# A minibinder on the hydrophobic face of a CheX-like domain

A lone tryptophan sat among the leucines, methionines and phenylalanines of the binding site on the target, a chemotaxis phosphatase CheX-like domain-containing protein from Burkholderiales. A 75-residue minibinder met this surface with two strands and a helix. All structures and binding effects described here came from computed models of the interface, and none was measured.

Target sequence: MKIFSDAAMAFFSQTTGHKAAVRTAYLLEGAETVVWNDFQGRIELGGHYRGSVTFSAPRGLLTHLLLTMGESSYTDASHRDVVGEITNQMSGYARRHFGEAMDISPPRVITQGEGVAPPGFAAAPFVIPMLWDRYEAHLVVRMGKAGSA

Starting binder: RRSLSLSLPVSFPIRGVVVPFFVSASFSDDEDEDEEFLFPKFAAFTIVIFLARASGTINEREERRLLSKLRRRFQ

Computed backbone of the complex, before any changes:
């Protein structure tokens, strides 16, 4: 049985326009590992809780964004700039909501192959697919209580 | 067993262009899950709700309602 949220979710879908088939968020368990995309933007969370939030996006998605913005440069630096801007917005929202309870790091842009595991060593990653057109990006969350370490 | 489902656009305004990502997530309260597995879900859903609010997909009242449902599980 779904709690009260079923009616709210139906309302949201109707109000915002429903897209066809959607991948649902999932928890990676055991030996499963995150499959990282070409570019990543990460913020680290410390204090009472610790962990990380990472936006991970394929190059094609970011190139499409650059085209839509009318940009003429499609270098790695251009792609990193877009990811950085998205990550900076996430950081602002995280500070607004979590700021008194947690220390929020400056955003960091990561190219695939450069990534470092977040300090939330024991926390399983929770993956949220974010869909746009033919592309899929991911929001990857690892979070745990600092005192449990 | 209880659940919370979100299916909504989440947008980032970048240099005057808004790109709507569609996000779908379902949260099920499994009595067997440890807090370590539940807390990442709480954090992720909170972030999605804030992004939806910033995108204009939901209003302040709906944001408060959704956050209240999440917080009742993780005070």
């Amino acid at each position: 049985m779904k709690i009260f949220s079923d009616a709210a979710m139906a309302f949201f879908s109707q109000t915002t326009g429903h897209k066809a088939a959607v991948r649902t968020a999932y928890l990676l368990e055991g030996a499963e590992t995150v499959v990282w995309n070409d570019f990543q933007g990460r913020i680290e969370l410390g204090g009472h809780y610790r962990g990380s939030v990472t936006f991970s996006a394929p190059r094609g998605l970011l190139t499409h964004l650059l085209l839509t913005m009318g940009e003429s440069s499609y270098t790695d630096a251009s792609h990193r700039d877009v990811v950085g801007e998205i990550t900076n917005q996430m950081s602002g929202y995280a500070r607004r909501h979590f700021g008194e309870a947690m220390d929020i790091s400056p955003p960091r842009v990561i190219t695939q192959g450069e990534g470092v595991a977040p300090p939330g060593f024991a926390a399983a990653p929770f993956v949220i697919p974010m869909l746009w057109d033919r592309y899929e990006a991911h929001l990857v969350v690892r979070m745990g209580k600092a005192g449990s370490a | 067993r209880r659940s919370l489902s979100l299916s909504l656009p989440v947008s980032f305004p970048i240099r005057g262009v808004v790109v709507p990502f569609f996000v779908s997530a379902s949260f099920s309260d499994d009595e067997d899950e440890d807090e370590e597995f539940l807390f990442p879900k709480f954090a992720a859903f909170t972030i999605v709700i804030f992004l939806a609010r910033a995108s204009g997909t939901i209003n302040e009242r709906e944001e408060r309602r959704l956050l209240s449902k999440l917080r009742r599980r993780f005070q």

Each variant was built on the baseline, meaning the best design up to that point, and every replacement was in the binder.

## The helix and the second strand

Relative to the starting baseline, F50→D made the design a roughly equivalent binder in the prediction. The binder's F50 had rested against target Y93 and H97. Aspartate kept those neighbours and formed a salt bridge to target R96, as did binder E63. Charge pairing may have offset the loss of the ring, and the baseline stayed as it was.

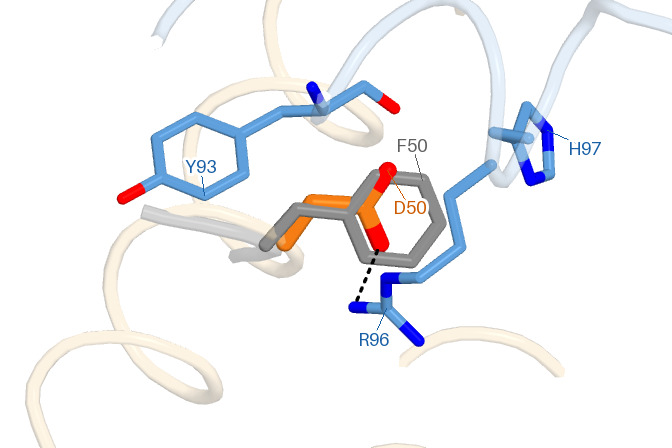
F50→D beside target Y93, R96 and H97, with the old side chain in gray, the new one in orange and target residues in blue. The close-ups each come from a single predicted structure, whose polar contacts are dashed; a bond that most other predictions lack is treated as absent in the text.

Carrying P9→S, V19→L and K41→N, the binder was impaired in predicted binding and was set aside. P9 had no lasting partner, whereas V19 had touched target L65 and K41 had lain against target F126. The variant could not be placed reliably on the target, so no single replacement could be blamed.

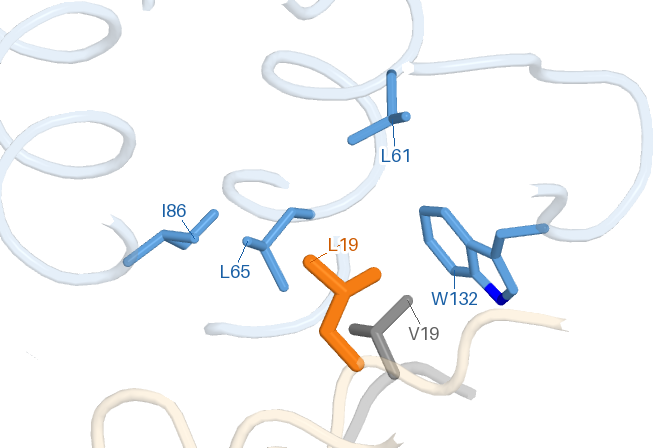
V19→L with target L61, L65, I86 and W132.

With F21→Y, E36→W and A43→V, the modelled complex seemed more loosely bound, and the baseline stood. F21 had nestled among target F55, L61, M130 and the tryptophan, W132. A43 had met target M143, which E36 only grazed. All three replacements added bulk, and a tyrosine hydroxyl may have been unwelcome in a nonpolar pocket, but no dependable structure emerged to check this.

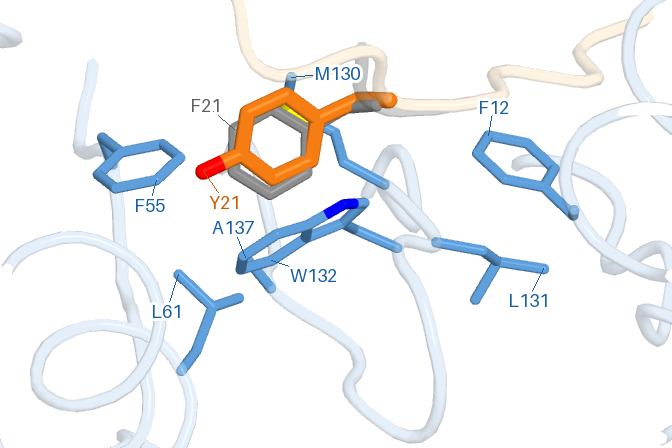
F21→Y among target F55, L61, M130 and W132.

## The first strand and the rim of the helix

Swapped into the baseline, R1→F did not appreciably alter computed binding and was not kept. Neither side chain at the binder's terminus held on to the target, so the new ring apparently had nothing to bury itself against.

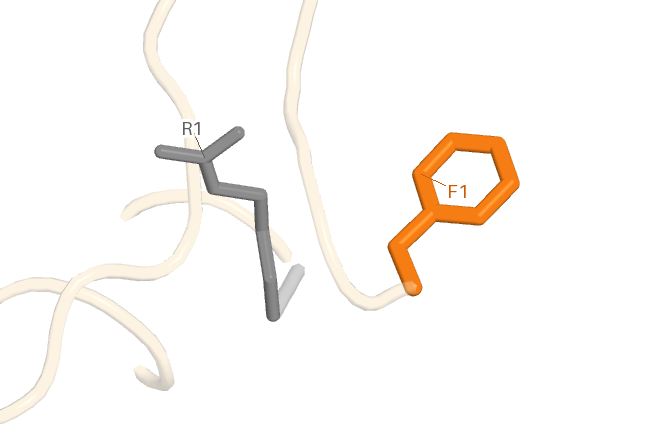
R1→F, with the old binder overlaid on the new pose and no target residue near enough to draw.

In the model, L6→I appeared to leave the binder no better or worse at binding. Neither isomer engaged the target steadily. Binder P20 picked up a contact with target F11 without evident benefit, and leucine remained.

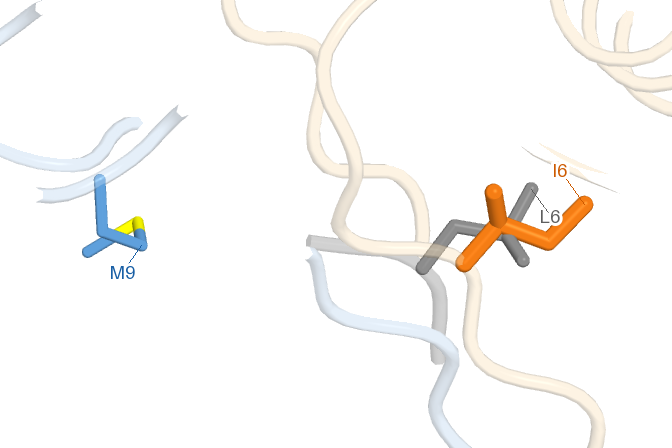
L6→I near target M9.

F37→L gave a binder predicted to be about equal to the baseline. The ring had covered target L27 and A124, while leucine reached only L27. Elsewhere, binder S3 and S5 gained backbone hydrogen bonds to target M1. The ring thus seemed dispensable, although the replacement was not adopted.

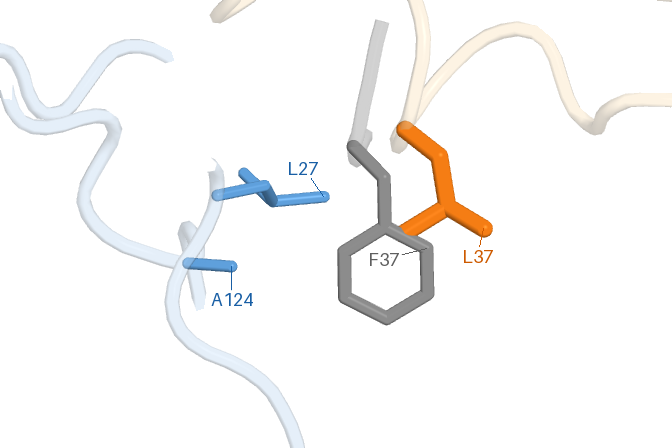
F37→L beside target L27 and A124.

Carrying S5→N, P13→L and F37→D, the binder was essentially unchanged in expected binding, and none was retained. N5 merely brushed target K2, and D37 kept little hold on target L27. L13 preserved the hydrogen bond to target Q89, which ran through the binder's backbone and so needed no particular side chain. Binder I47 gained target F98, while binder S24 lost its backbone pairing with target A25.

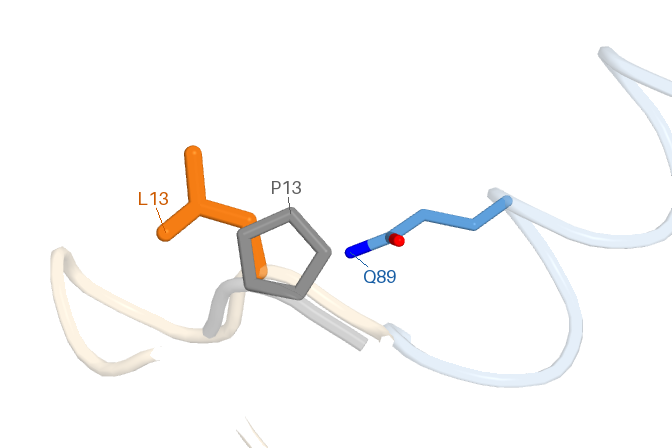
P13→L next to target Q89.

## The target's sheet and the hydrophobic core

With P40→T, the modelled complex seemed more tightly bound, and this variant became the baseline. Proline had simply leaned on target M143. In a shifted pose, threonine lay against target V141 and hydrogen-bonded to the backbone of M143. Its methyl and hydroxyl groups plausibly suited a spot where a nonpolar side chain adjoined an available backbone group, and removing proline may also have relaxed the helix.

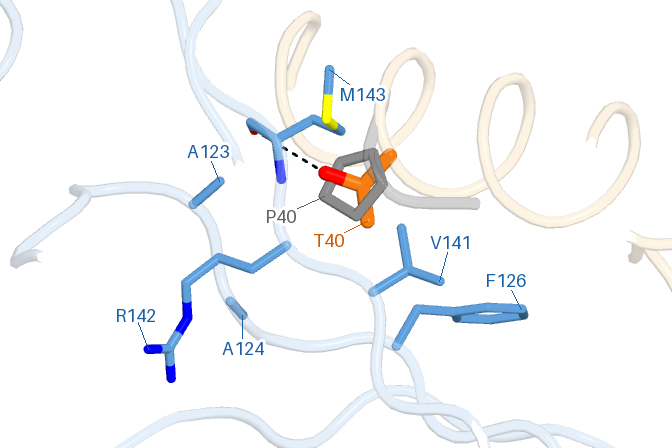
P40→T with target F126, V141, R142 and M143.

Introduced into this new baseline, F12→L, A44→I and T57→V severely impaired predicted binding and were discarded. Binder F12 had filled the space among target I86, Q89, M90 and M130, A44 had fitted against target F126 and V141, and T57 had touched target F4. No trustworthy arrangement was found for the variant. An underfilled pocket at position 12 and crowding at 44 were both plausible causes.

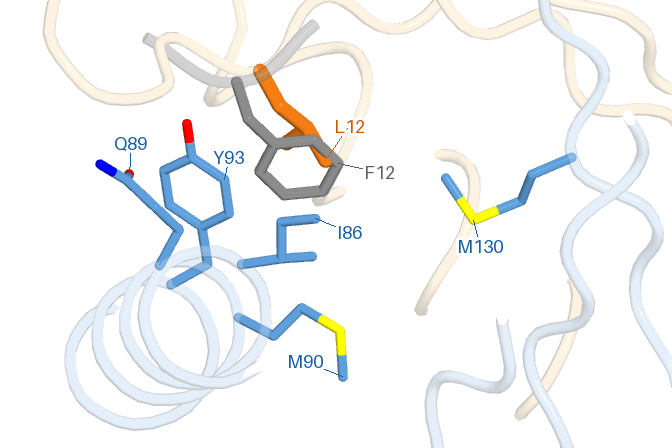
Binder F12→L among target I86, Q89, M90, Y93 and M130.

In the model, E35→L, L51→D and E62→Y appeared to leave the binder far worse at binding, with its placement uncertain, and the baseline held. E35 had only skimmed target K145 and E62 had no regular partner, but L51 had pressed against target Y93. A carboxylate at that nonpolar contact was the likeliest culprit, though it was not tested alone.

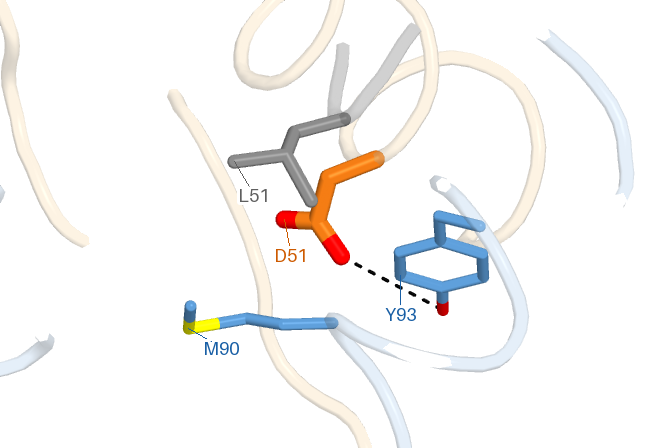
L51→D beside target M90 and Y93.

Relative to the baseline, R15→N, F21→W and L51→E made a far poorer predicted binder, which had no well-defined pose and was dropped. Asparagine removed the charge that had paired R15 with target E71 and E85. Tryptophan may have overfilled the pocket around binder F21, and glutamate again put a charge where L51 had met target Y93. Any of these could have contributed.

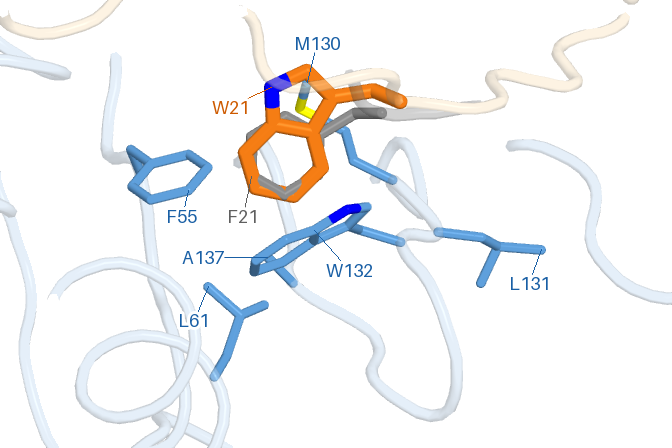
F21→W among target F55, L61, M130 and W132.

## The hairpin and the neighbouring helix

Carrying P13→L, V17→R and F50→V, the binder was improved in predicted binding, and all three entered the baseline. L13 kept the backbone bond to target Q89, R17 lay on target M69 as valine had, and V50 retained target H97 while giving up F98. Nearby, binder R15 gained contact with M69 and a backbone hydrogen bond to target E85, binder I14 traded E85 for target V82, and binder P20 left target W132. A better-seated hairpin turn may explain the gain, but no one replacement could claim it.

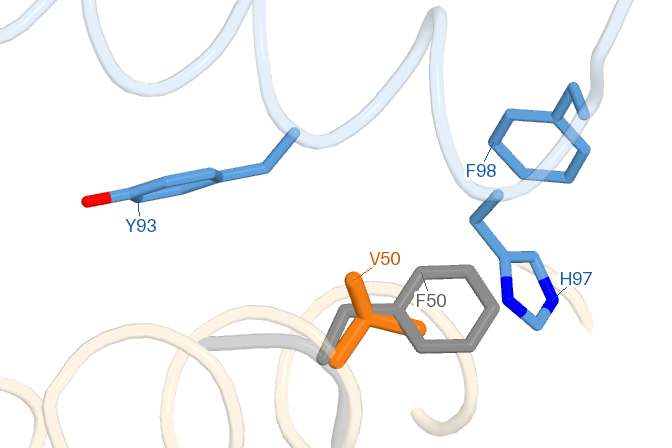
F50→V with target Y93, H97 and F98.

With F22→S, F45→T and L51→M, the computed complex seemed more loosely bound, and the variant was not pursued. S22 maintained backbone pairing with target L131 but lost the ring's packing against target A8, M9, F12 and L131. T45 no longer reached target F126, and M51 held target Y93 but not M90. The binder also moved, and its F21 lost target F55. Together, these changes suggested that less nonpolar surface was buried.

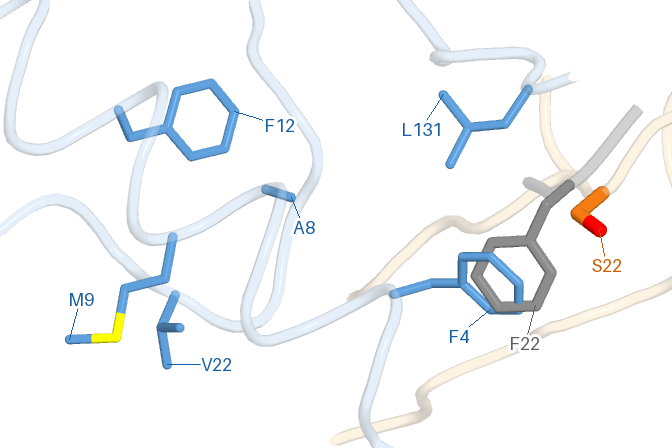
F22→S with target A8, M9, F12 and L131.

Swapped into the baseline, L13→R, R17→V and T40→Q impaired modelled binding and were rejected. Positions 13 and 17 kept their target partners, Q89 and M69. Glutamine, however, touched target A124 in place of F126 and V141, and lost the hydrogen bond to the M143 backbone. The pose shifted, separating binder F12 from target M130 and breaking the backbone bond between binder R15 and target E85. Glutamine was perhaps too long for threonine's niche, although the other replacements may have shared responsibility.

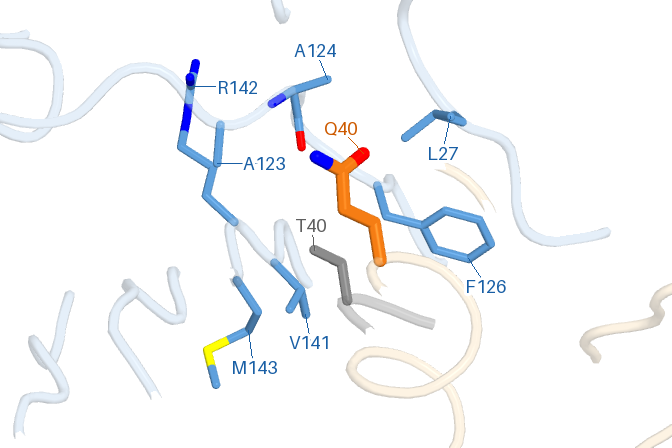
T40→Q with target A124, F126, V141 and M143.

## Along the second strand

In the model, S28→E appeared to leave binding neither better nor worse, so serine stayed. Neither residue made lasting contact with the target, which presumably left the added charge without a partner there.

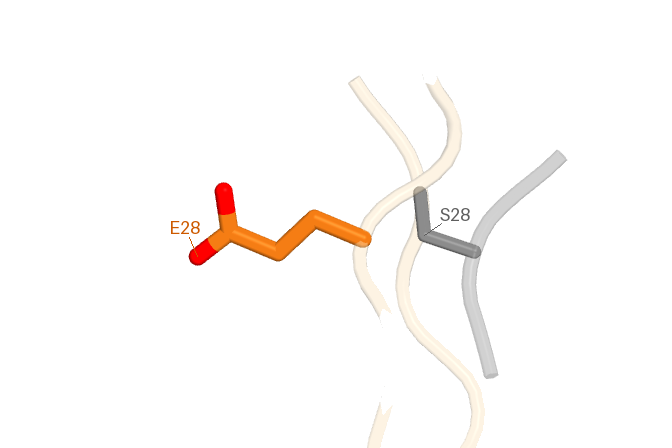
S28→E, with no target residue close enough to be shown.

Relative to the baseline, V19→I, A25→I and F37→D made a better predicted binder, and all three were adopted. I19 kept target L65 and W132 and added M69. Binder A25 had scarcely reached target A25, whereas isoleucine settled against both that residue and target F126. D37 retained target L27 but lost F126, as did binder F45. Elsewhere, binder S3 paired with the backbone of target M1, R15 formed a salt bridge with target D81, and I47 met target V141. Isoleucine suits strands and probably filled spare room, though the individual contributions were not separated.

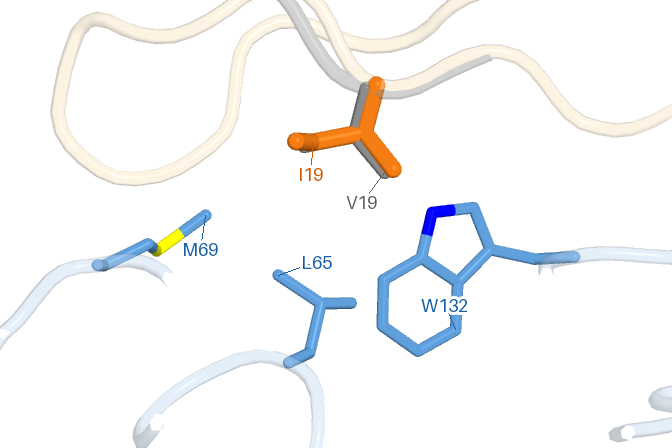
V19→I beside target L65, M69 and W132.

## The interface as a whole

That variant was the best overall, with a confidently modelled interface and far better predicted binding than the starting design. It carried P13→L, V17→R, V19→I, A25→I, F37→D, P40→T and F50→V.

Final binder: RRSLSLSLPVSFLIRGRVIPFFVSISFSDDEDEDEEDLFTKFAAFTIVIVLARASGTINEREERRLLSKLRRRFQ

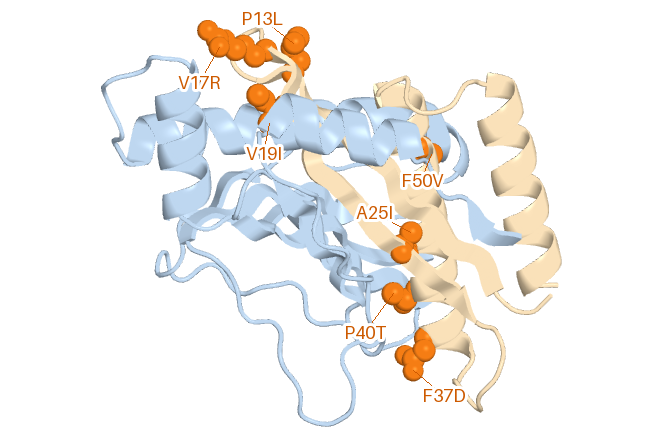
The whole final complex, with the target in pale blue, the binder in pale orange and side chains that differ from the start as orange spheres.

The predictions favored a nonpolar core held in register by backbone hydrogen bonds to target M1, I3, A25 and L131. Binder F12 occupied the pocket by target I86 and M90, F21 the pocket by target W132, and F22 and L51 covered target M9 and Y93, respectively. Every variant that altered one of these four fared worse, always alongside other replacements. The cautious course was therefore to keep the three phenylalanines and the leucine, avoiding especially an acid at position 51 or a larger ring at 21, and to leave the close-fitting alanines at 43 and 44 small.

The clearest single preference was for threonine at binder position 40, a short side chain able to touch target V141 while bonding to the M143 backbone. Less directly, the models favored isoleucines at binder positions 19 and 25, and arginine at 15 facing target E71, D81 and E85. Binder positions 37 and 50 did not need aromatic rings, and the replacements tried at 1, 6 and 28 brought no predicted gain.